# Mutations at the interface of a nanobody and a putative Pasteurellaceae endonuclease

## The starting design

The target was a putative endonuclease from Pasteurellaceae, possibly a single domain of it, and the binder was a 115-residue nanobody. All structures and binding effects described here came from computation, not experiment.

Target sequence: MKYLTELGLPLIKPHFAQNIELGNTDLIAAKPWSVYLLHCSNQAFYCGISNQPEQRFKAHLAGKGAKFTRMHPPLEMRLVYQALSRAEASRLEAKIKRLSAAQKRSLWCKLAEYLSG

Starting nanobody: QVQLVESGGGLVQAGGSLRLSCAASGFDFGISRMYWYRQAPGKEREWVAAILVIIDSTEYADSVKGRFTISRDNAKNTVYLQMNSLKPEDTAVYYCYVNLDRDYWGQGTQVTVSA

Predicted starting complex, target first:
């Protein structure tokens, strides 16, 4: 299944490596957005975006996130992708939300551990 | 192991066109952000174009906008750089690049644009 193989490593470094230089006009804006998955107490997966995923996870744990995660508290967060513009994050979130439960579970298993409750 | 193999470089007269290819293997191409960089003699390596493959989101350096197009073929795990209206200042070694757990660079392909 292409979607299972399309989803993988969450770690993306910025272009600005020590020995590589990009002009500000060539890379216009910081890309602080991430797409994340939460594994929730009902064994379902919740997909969201955030430019501060650690704060967002704390909010979900405190019951201040979404209605879904208030009803089904998150157990763990993993990042699907980092270093995105908001528009890119929103487009990727939409693709992930269309995945079946089985596809989300397969994606989850490929992601690195990040935050646990 | 991650491999990036560029091809399609060569000698072309100003105003001409050339298409570069970068065949990728050893990682999940379909979700990667892939880049083209170039390095002219005596200059620093500079960014040219980028594509976030999964959503086909493209970006370009100002110096190449409107002349260069980055694209991909997911079936071949390949990124392309279509270069039109070439100028002598486009002369450089062109590199394919991906950032995963670390930086990965191809060996590069030479593009030479004669006046």
């Amino acid at each position: 299944m292409k979607y299972l193989t399309e989803l993988g490593l969450p770690l993306i470094k910025p272009h600005f490596a020590q020995n590589i230089e990009l002009g500000n006009t060539d890379l216009i804006a910081a890309k602080p957005w991430s797409v994340y998955l939460l594994h929730c107490s009902n064994q379902a997966f919740y997909c969201g975006i955030s430019n501060q995923p650690e704060q967002r996870f704390k909010a979900h744990l405190a019951g201040k996130g979404a209605k879904f995660t208030r009803m089904h508290p998150p157990l763990e967060m993993r990042l699907v992708y980092q270093a995105l513009s908001r528009a890119e994050a929103s487009r990727l979130e939409a693709k992930i939300k269309r995945l079946s439960a089985a596809q989300k579970r397969s994606l989850w298993c490929k992601l690195a551990e990040y935050l646990s409750g | 192991q991650v491999q990036l193999v560029e091809s399609g470089g060569g000698l072309v007269q100003a105003g001409g066109s050339l298409r570069l290819s970068c065949a990728a293997s050893g990682f999940d191409f379909g979700i990667s952000r892939m880049y083209w960089y170039r390095q002219a003699p005596g200059k620093e390596r500079e960014w040219v174009a980028a594509i976030l493959v999964i959503i086909d989101s493209t970006e370009y350096a100002d110096s190449v906008k409107g002349r260069f197009t980055i694209s991909r073929d997911n079936a071949k795990n390949t990124v392309y750089l279509q270069m039109n209206s070439l100028k002598p200042e486009d002369t450089a070694v062109y590199y394919c690049y991906v950032n995963l757990d670390r930086d990965y660079w191809g060996q590069g392909t030479q593009v030479t644009v004669s006046a």

Residues were numbered sequentially along each chain, not by an antibody scheme. In CDR1, Ile31 lay against target Leu7 and Gly8 and formed a backbone hydrogen bond with target Tyr81. Binder Arg33 also bonded to Tyr81 through the backbone, hydrogen-bonded to the backbone of target Ala83, and formed a salt bridge with target Glu88.

In CDR2, Leu52, Ile54, Ile55 and Ser57 covered the target helix bearing Glu88, Arg91, Leu92 and Lys95. Binder Glu59 paired with target Lys31, while framework Tyr37 rested on target Ile20 and Leu22.

Each variant was built on the best design so far, called the template, and compared with it. Mutations came in pairs, so explanations involving a single residue are inferences.

## CDR2 and the charges around target Glu88

The predicted outcome for Ile55Tyr with Glu59Val, relative to the template, was a large loss. Ile55 had packed against target Glu88 and Arg91, and Glu59 had formed the salt bridge to target Lys31. The variant could not be placed reliably, so its contacts were unknown. Valine cannot pair with lysine, and a tyrosine ring may have been too bulky against the helix.

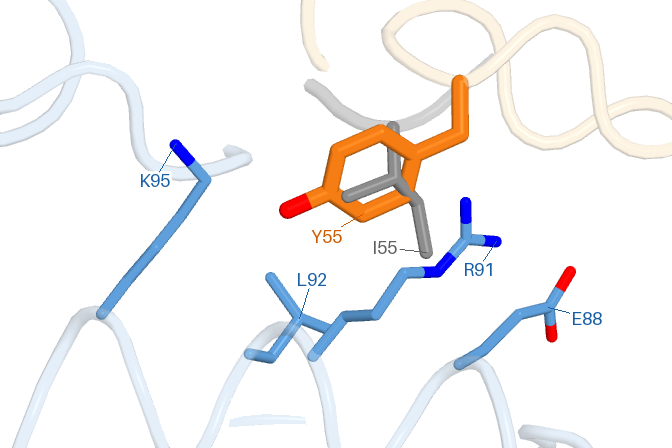
Ile55Tyr near target Glu88, Arg91, Leu92 and Lys95, with the old side chain in gray, the new one in orange and target residues in blue. Here and below, any dashes link polar atoms that lie close in one sampled model; the discussion ignores those that don't recur across predictions.

Versus the template, Arg33Trp with Glu59Trp was predicted to bind far worse. No dependable pose emerged. The mutations removed the complementary charges facing target Glu88 and Lys31, and large neutral rings probably suited this polar patch poorly.

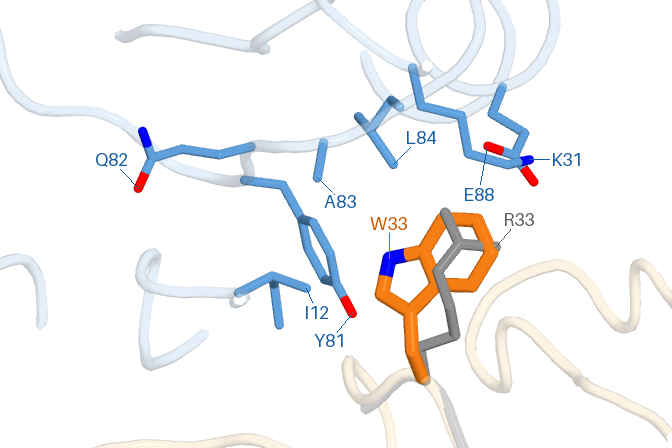
Arg33Trp, laid onto the earlier pose, near target Lys31, Tyr81, Ala83 and Glu88.

Tyr35Lys with Leu52Tyr roughly matched the template in predicted binding. Tyr35 had only grazed target His15, whereas Lys35 formed a salt bridge with target Glu88. Tyr52 kept the leucine's packing on target Tyr81 and Glu88, reached Leu92, and hydrogen-bonded to Glu88. These additions came in a different pose and brought no net benefit, so the template was retained.

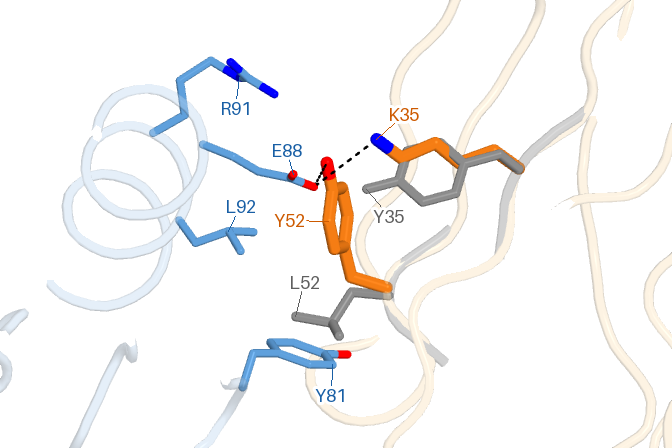
Leu52Tyr and Tyr35Lys near target Tyr81, Glu88, Arg91 and Leu92, with the old binder laid onto the new pose.

With Ile54Asn and Ser57Tyr, the modelled interaction was severely undermined. Ile54 had covered target Leu92 and Lys95, and Ser57 had hydrogen-bonded to target Glu88. The variant's placement was uncertain. Asparagine offers less nonpolar surface, and tyrosine may not have fitted where the short serine did.

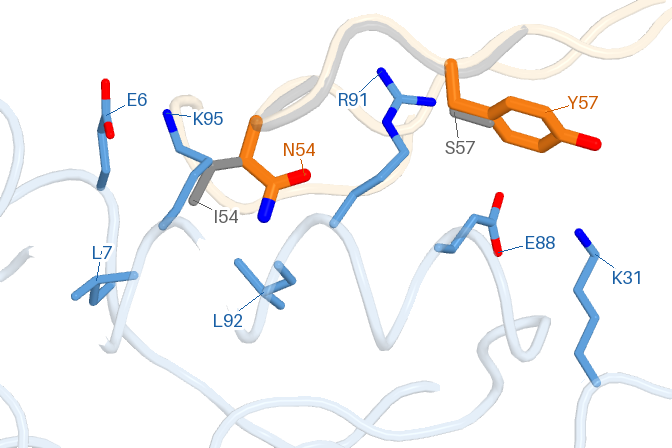
Ile54Asn and Ser57Tyr, laid onto the earlier pose, near target Glu88, Arg91, Leu92 and Lys95.

The model indicated that Glu59Arg with Asp103Val weakened the interface. It gave no trustworthy pose. Asp103, in CDR3, had merely brushed target Lys13, so the charge reversal at position 59 was the likelier cause. Arginine there would face target Lys31 with a like charge, although it would also end the repulsion between Glu59 and target Glu88.

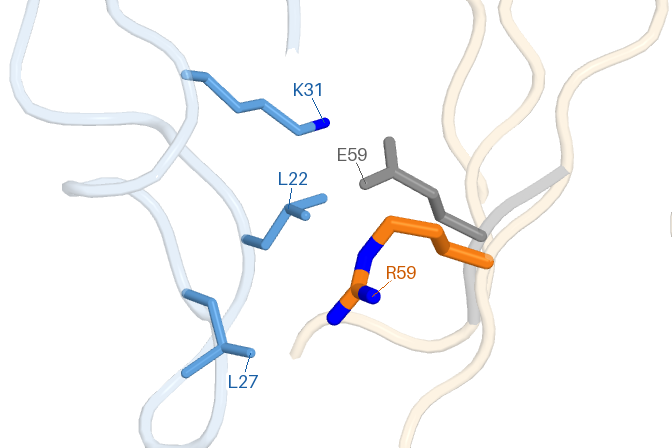
Glu59Arg near target Leu22, Leu27 and Lys31.

When Tyr35Lys was combined with Ser57Thr, predicted affinity fell steeply. No reliable pose was found. Threonine retains a hydroxyl, but its extra methyl group may have crowded the approach to target Glu88. Lys35 had been tolerated earlier, though only alongside Tyr52 and in another pose, so it could not be cleared.

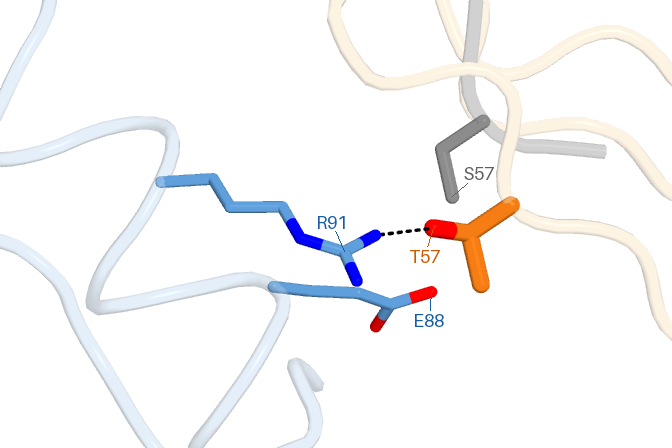
Ser57Thr near target Glu88 and Arg91.

## The CDR loops around target Tyr81 and the N-terminal segment

The computed outcome for Ile31Trp with Leu100Phe was a gain. The pose shifted, and Trp31 kept the backbone hydrogen bond to target Tyr81. In place of isoleucine's contacts with target Leu7 and Gly8, it packed against Leu9, Pro10, Val80, Tyr81, Leu92 and Leu107, a hydrophobic cluster that plausibly suited the broad indole ring. In CDR3, Leu100 had scarcely reached target Leu9 and Leu11, whereas Phe100 lay on Thr5 and Pro10. This variant became the template.

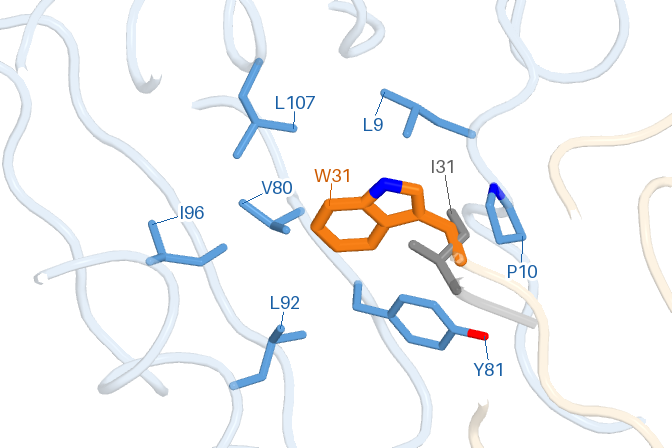
Ile31Trp among target Leu9, Pro10, Val80, Tyr81, Leu92 and Leu107.

Against the new template, Trp31Phe with Asp101Gly was expected to bind much worse. In a shifted pose, Phe31 kept its backbone bond and packing with target Tyr81 but lost the rest of the cluster, suggesting that the smaller ring could not span it. Gly101 also gave up the aspartate's contact with target Thr5 and may have loosened CDR3.

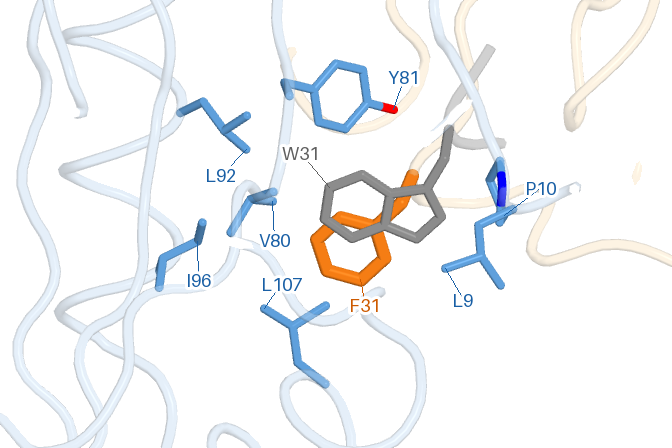
Trp31Phe among target Leu9, Pro10, Val80, Tyr81, Leu92 and Leu107.

Ile54Asp with Phe100Met fell far short of the template in the prediction. The binder could not be positioned with confidence. Aspartate might have been expected to suit target Lys95, but it would also put a charge against Leu92, where isoleucine had packed. Methionine removed the ring that had rested on target Thr5 and Pro10.

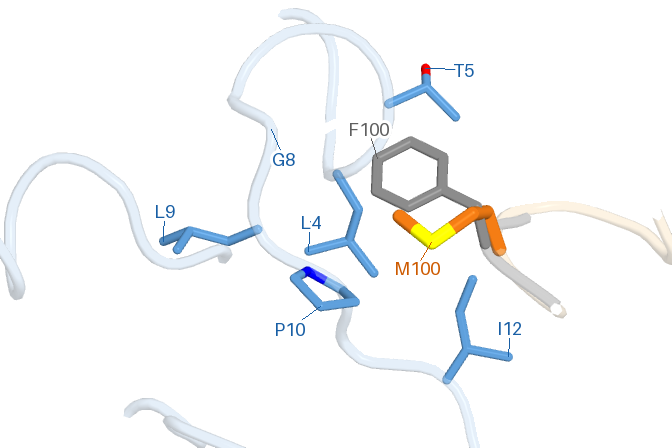
Phe100Met, laid onto the earlier pose, near target Leu4, Thr5, Leu9 and Pro10.

Following Arg33Ala and Tyr97His, the computed interaction was greatly weakened. No credible pose remained. Tyr97 had been marginal, just reaching target His15, whereas alanine could replace neither Arg33's salt bridge to target Glu88 nor its hydrogen bond to the Ala83 backbone. As in the Arg33Trp variant, losing the arginine was a plausible cause.

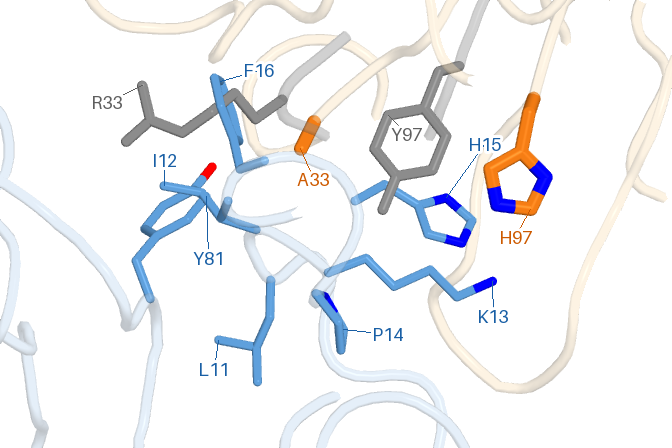
Arg33Ala and Tyr97His near target Ile12, His15, Phe16 and Tyr81.

According to the model, Asp28Leu with Leu52Arg badly weakened the interface. The resulting pose was unreliable. Asp28 had made only glancing contact with target Gly8, while Leu52 had packed on target Tyr81. Arginine would bring a positive charge to that aromatic contact, in a region already served by binder Arg33.

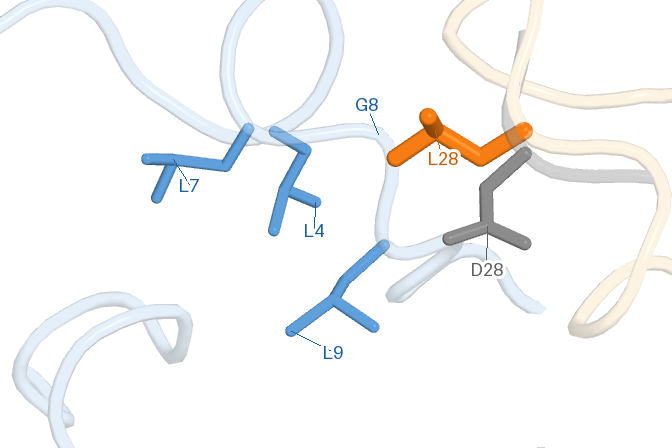
Asp28Leu, laid onto the earlier pose, near target Leu4, Leu7, Gly8 and Leu9.

Where Leu52Arg was paired with Asn99Ser, predicted affinity dropped sharply. The placement was again uncertain. Asn99 had only skimmed target Lys13 and His15, which pointed to the shared Arg52. Given the earlier tolerance of tyrosine, position 52 appeared more sensitive to charge than to size.

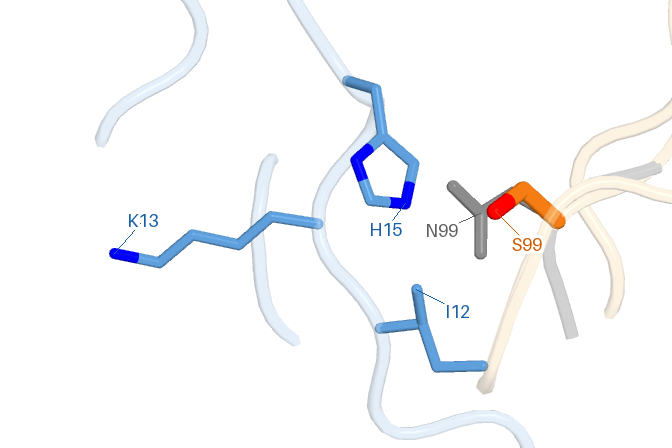
Asn99Ser, laid onto the earlier pose, near target Ile12, Lys13 and His15.

For Phe100Leu with Asp103Ser, the predicted result was a gain. The pose shifted, and the restored Leu100 traded packing on target Thr5 and Pro10 for a faint contact with His15. Ser103 lightly touched target Gln18, much as Asp103 had touched His15. These contacts did not explain the improvement, but Phe100 appeared dispensable. The variant became the template, carrying Trp31 and Ser103.

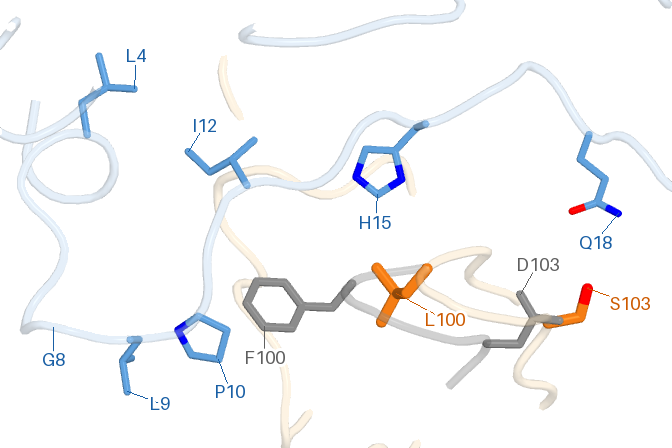
Phe100Leu and Asp103Ser near target Pro10, Ile12, His15 and Gln18.

Compared with this template, Trp31Ile with Asn99Gln was predicted to bind far more weakly. Trp31 had been packing on target Leu4, Ile12, Val80, Tyr81 and Leu92. Ile31 kept the backbone bond to Tyr81 but packed only along target Leu7 to Pro10. Gln99 lost the asparagine's backbone hydrogen bond to target His15 and most of its contact with Gln18. Either change could have contributed, though the result again fitted a preference for tryptophan at position 31.

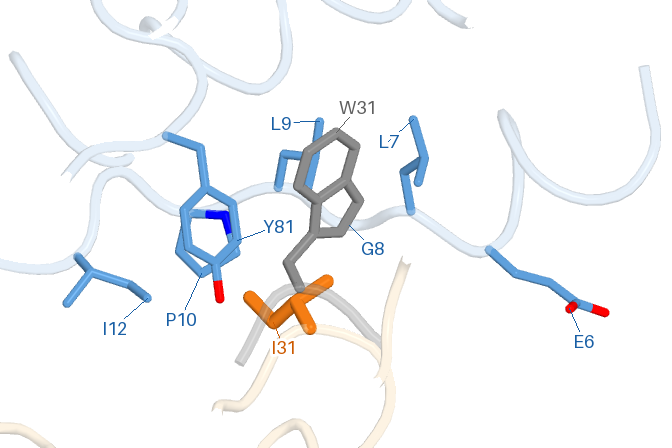
Trp31Ile near target Leu7, Gly8, Leu9, Pro10, Ile12 and Tyr81.

## CDR2 on the target helix and the start of CDR1

Ile55Val with Thr58Leu outperformed the template in modelled binding. In a shifted pose, Val55 kept the backbone hydrogen bond to target Arg91 and the packing on Arg91, Leu92 and Lys95, but no longer touched Glu88. Neither residue at position 58 made a lasting target contact. The smaller valine may have seated the loop better, or Leu58 may have acted indirectly; the contacts did not settle this. Both mutations entered the template.

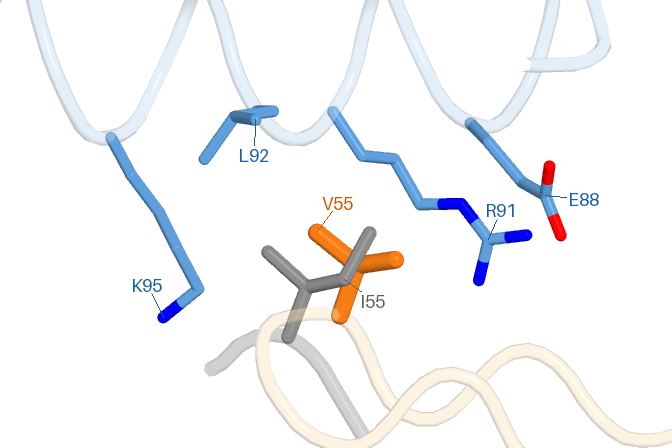
Ile55Val against target Glu88, Arg91, Leu92 and Lys95.

Owing to Phe27Glu and Ser57Arg, the predicted interaction was heavily undermined. No dependable pose was obtained. Phe27 had packed on target Tyr3 and bonded to it through the backbone, and glutamate removed the aromatic surface. Arginine could in principle pair with target Glu88, but it is much longer than serine and would lie near target Arg91.

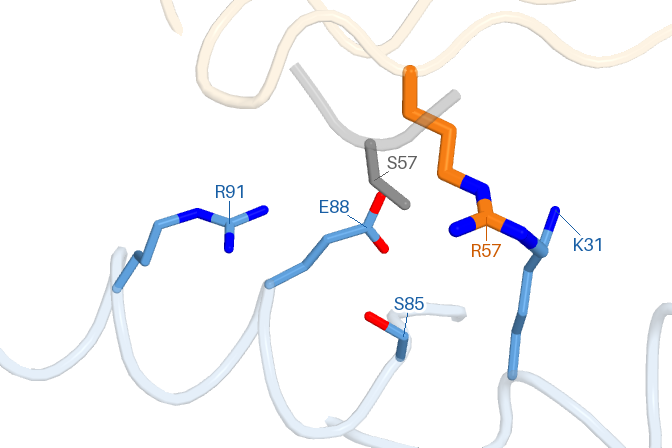
Ser57Arg near target Lys31, Ser85, Glu88 and Arg91.

## The complete interface

The best design was the template containing Ile31Trp, Ile55Val, Thr58Leu and Asp103Ser. It was predicted to bind far better than the starting design, with a confidently modelled interface.

Final nanobody: QVQLVESGGGLVQAGGSLRLSCAASGFDFGWSRMYWYRQAPGKEREWVAAILVIVDSLEYADSVKGRFTISRDNAKNTVYLQMNSLKPEDTAVYYCYVNLDRSYWGQGTQVTVSA

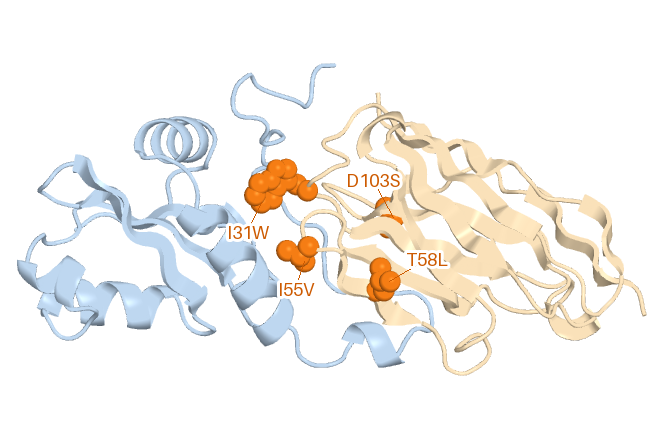
The final complex, with the target in pale blue, the binder in pale orange and side chains differing from the start as orange spheres.

## What the target wants from a binder

The predictions favored tryptophan at binder position 31, packed among target Pro10, Val80, Tyr81 and Leu92 and bonded through its backbone to Tyr81. Variants with phenylalanine or isoleucine in its place fared much worse. They also favored keeping Arg33 opposite target Glu88 and Glu59 opposite target Lys31, although each also sat near a like charge.

Along the target helix, the preferred side chains were uncharged at position 52, hydrophobic at 54, and compact and aliphatic at 55. Position 57 suited a small hydrogen-bond donor to Glu88, and every variant that replaced its serine lost heavily.

At the margins, binder Gly26 and Phe27 held target Tyr3, and Asp28 met target Pro10 and Leu11. Binder Tyr35, Tyr37, Trp47 and Trp105 covered the patch around target Leu22 and Leu27. Ser103 and Leu58 arrived with predicted gains but had no clear contact role.

The predictions argued against shrinking Trp31, neutralizing or reversing the salt bridges, placing arginine at 52 or a polar residue at 54, and enlarging position 55 or 57.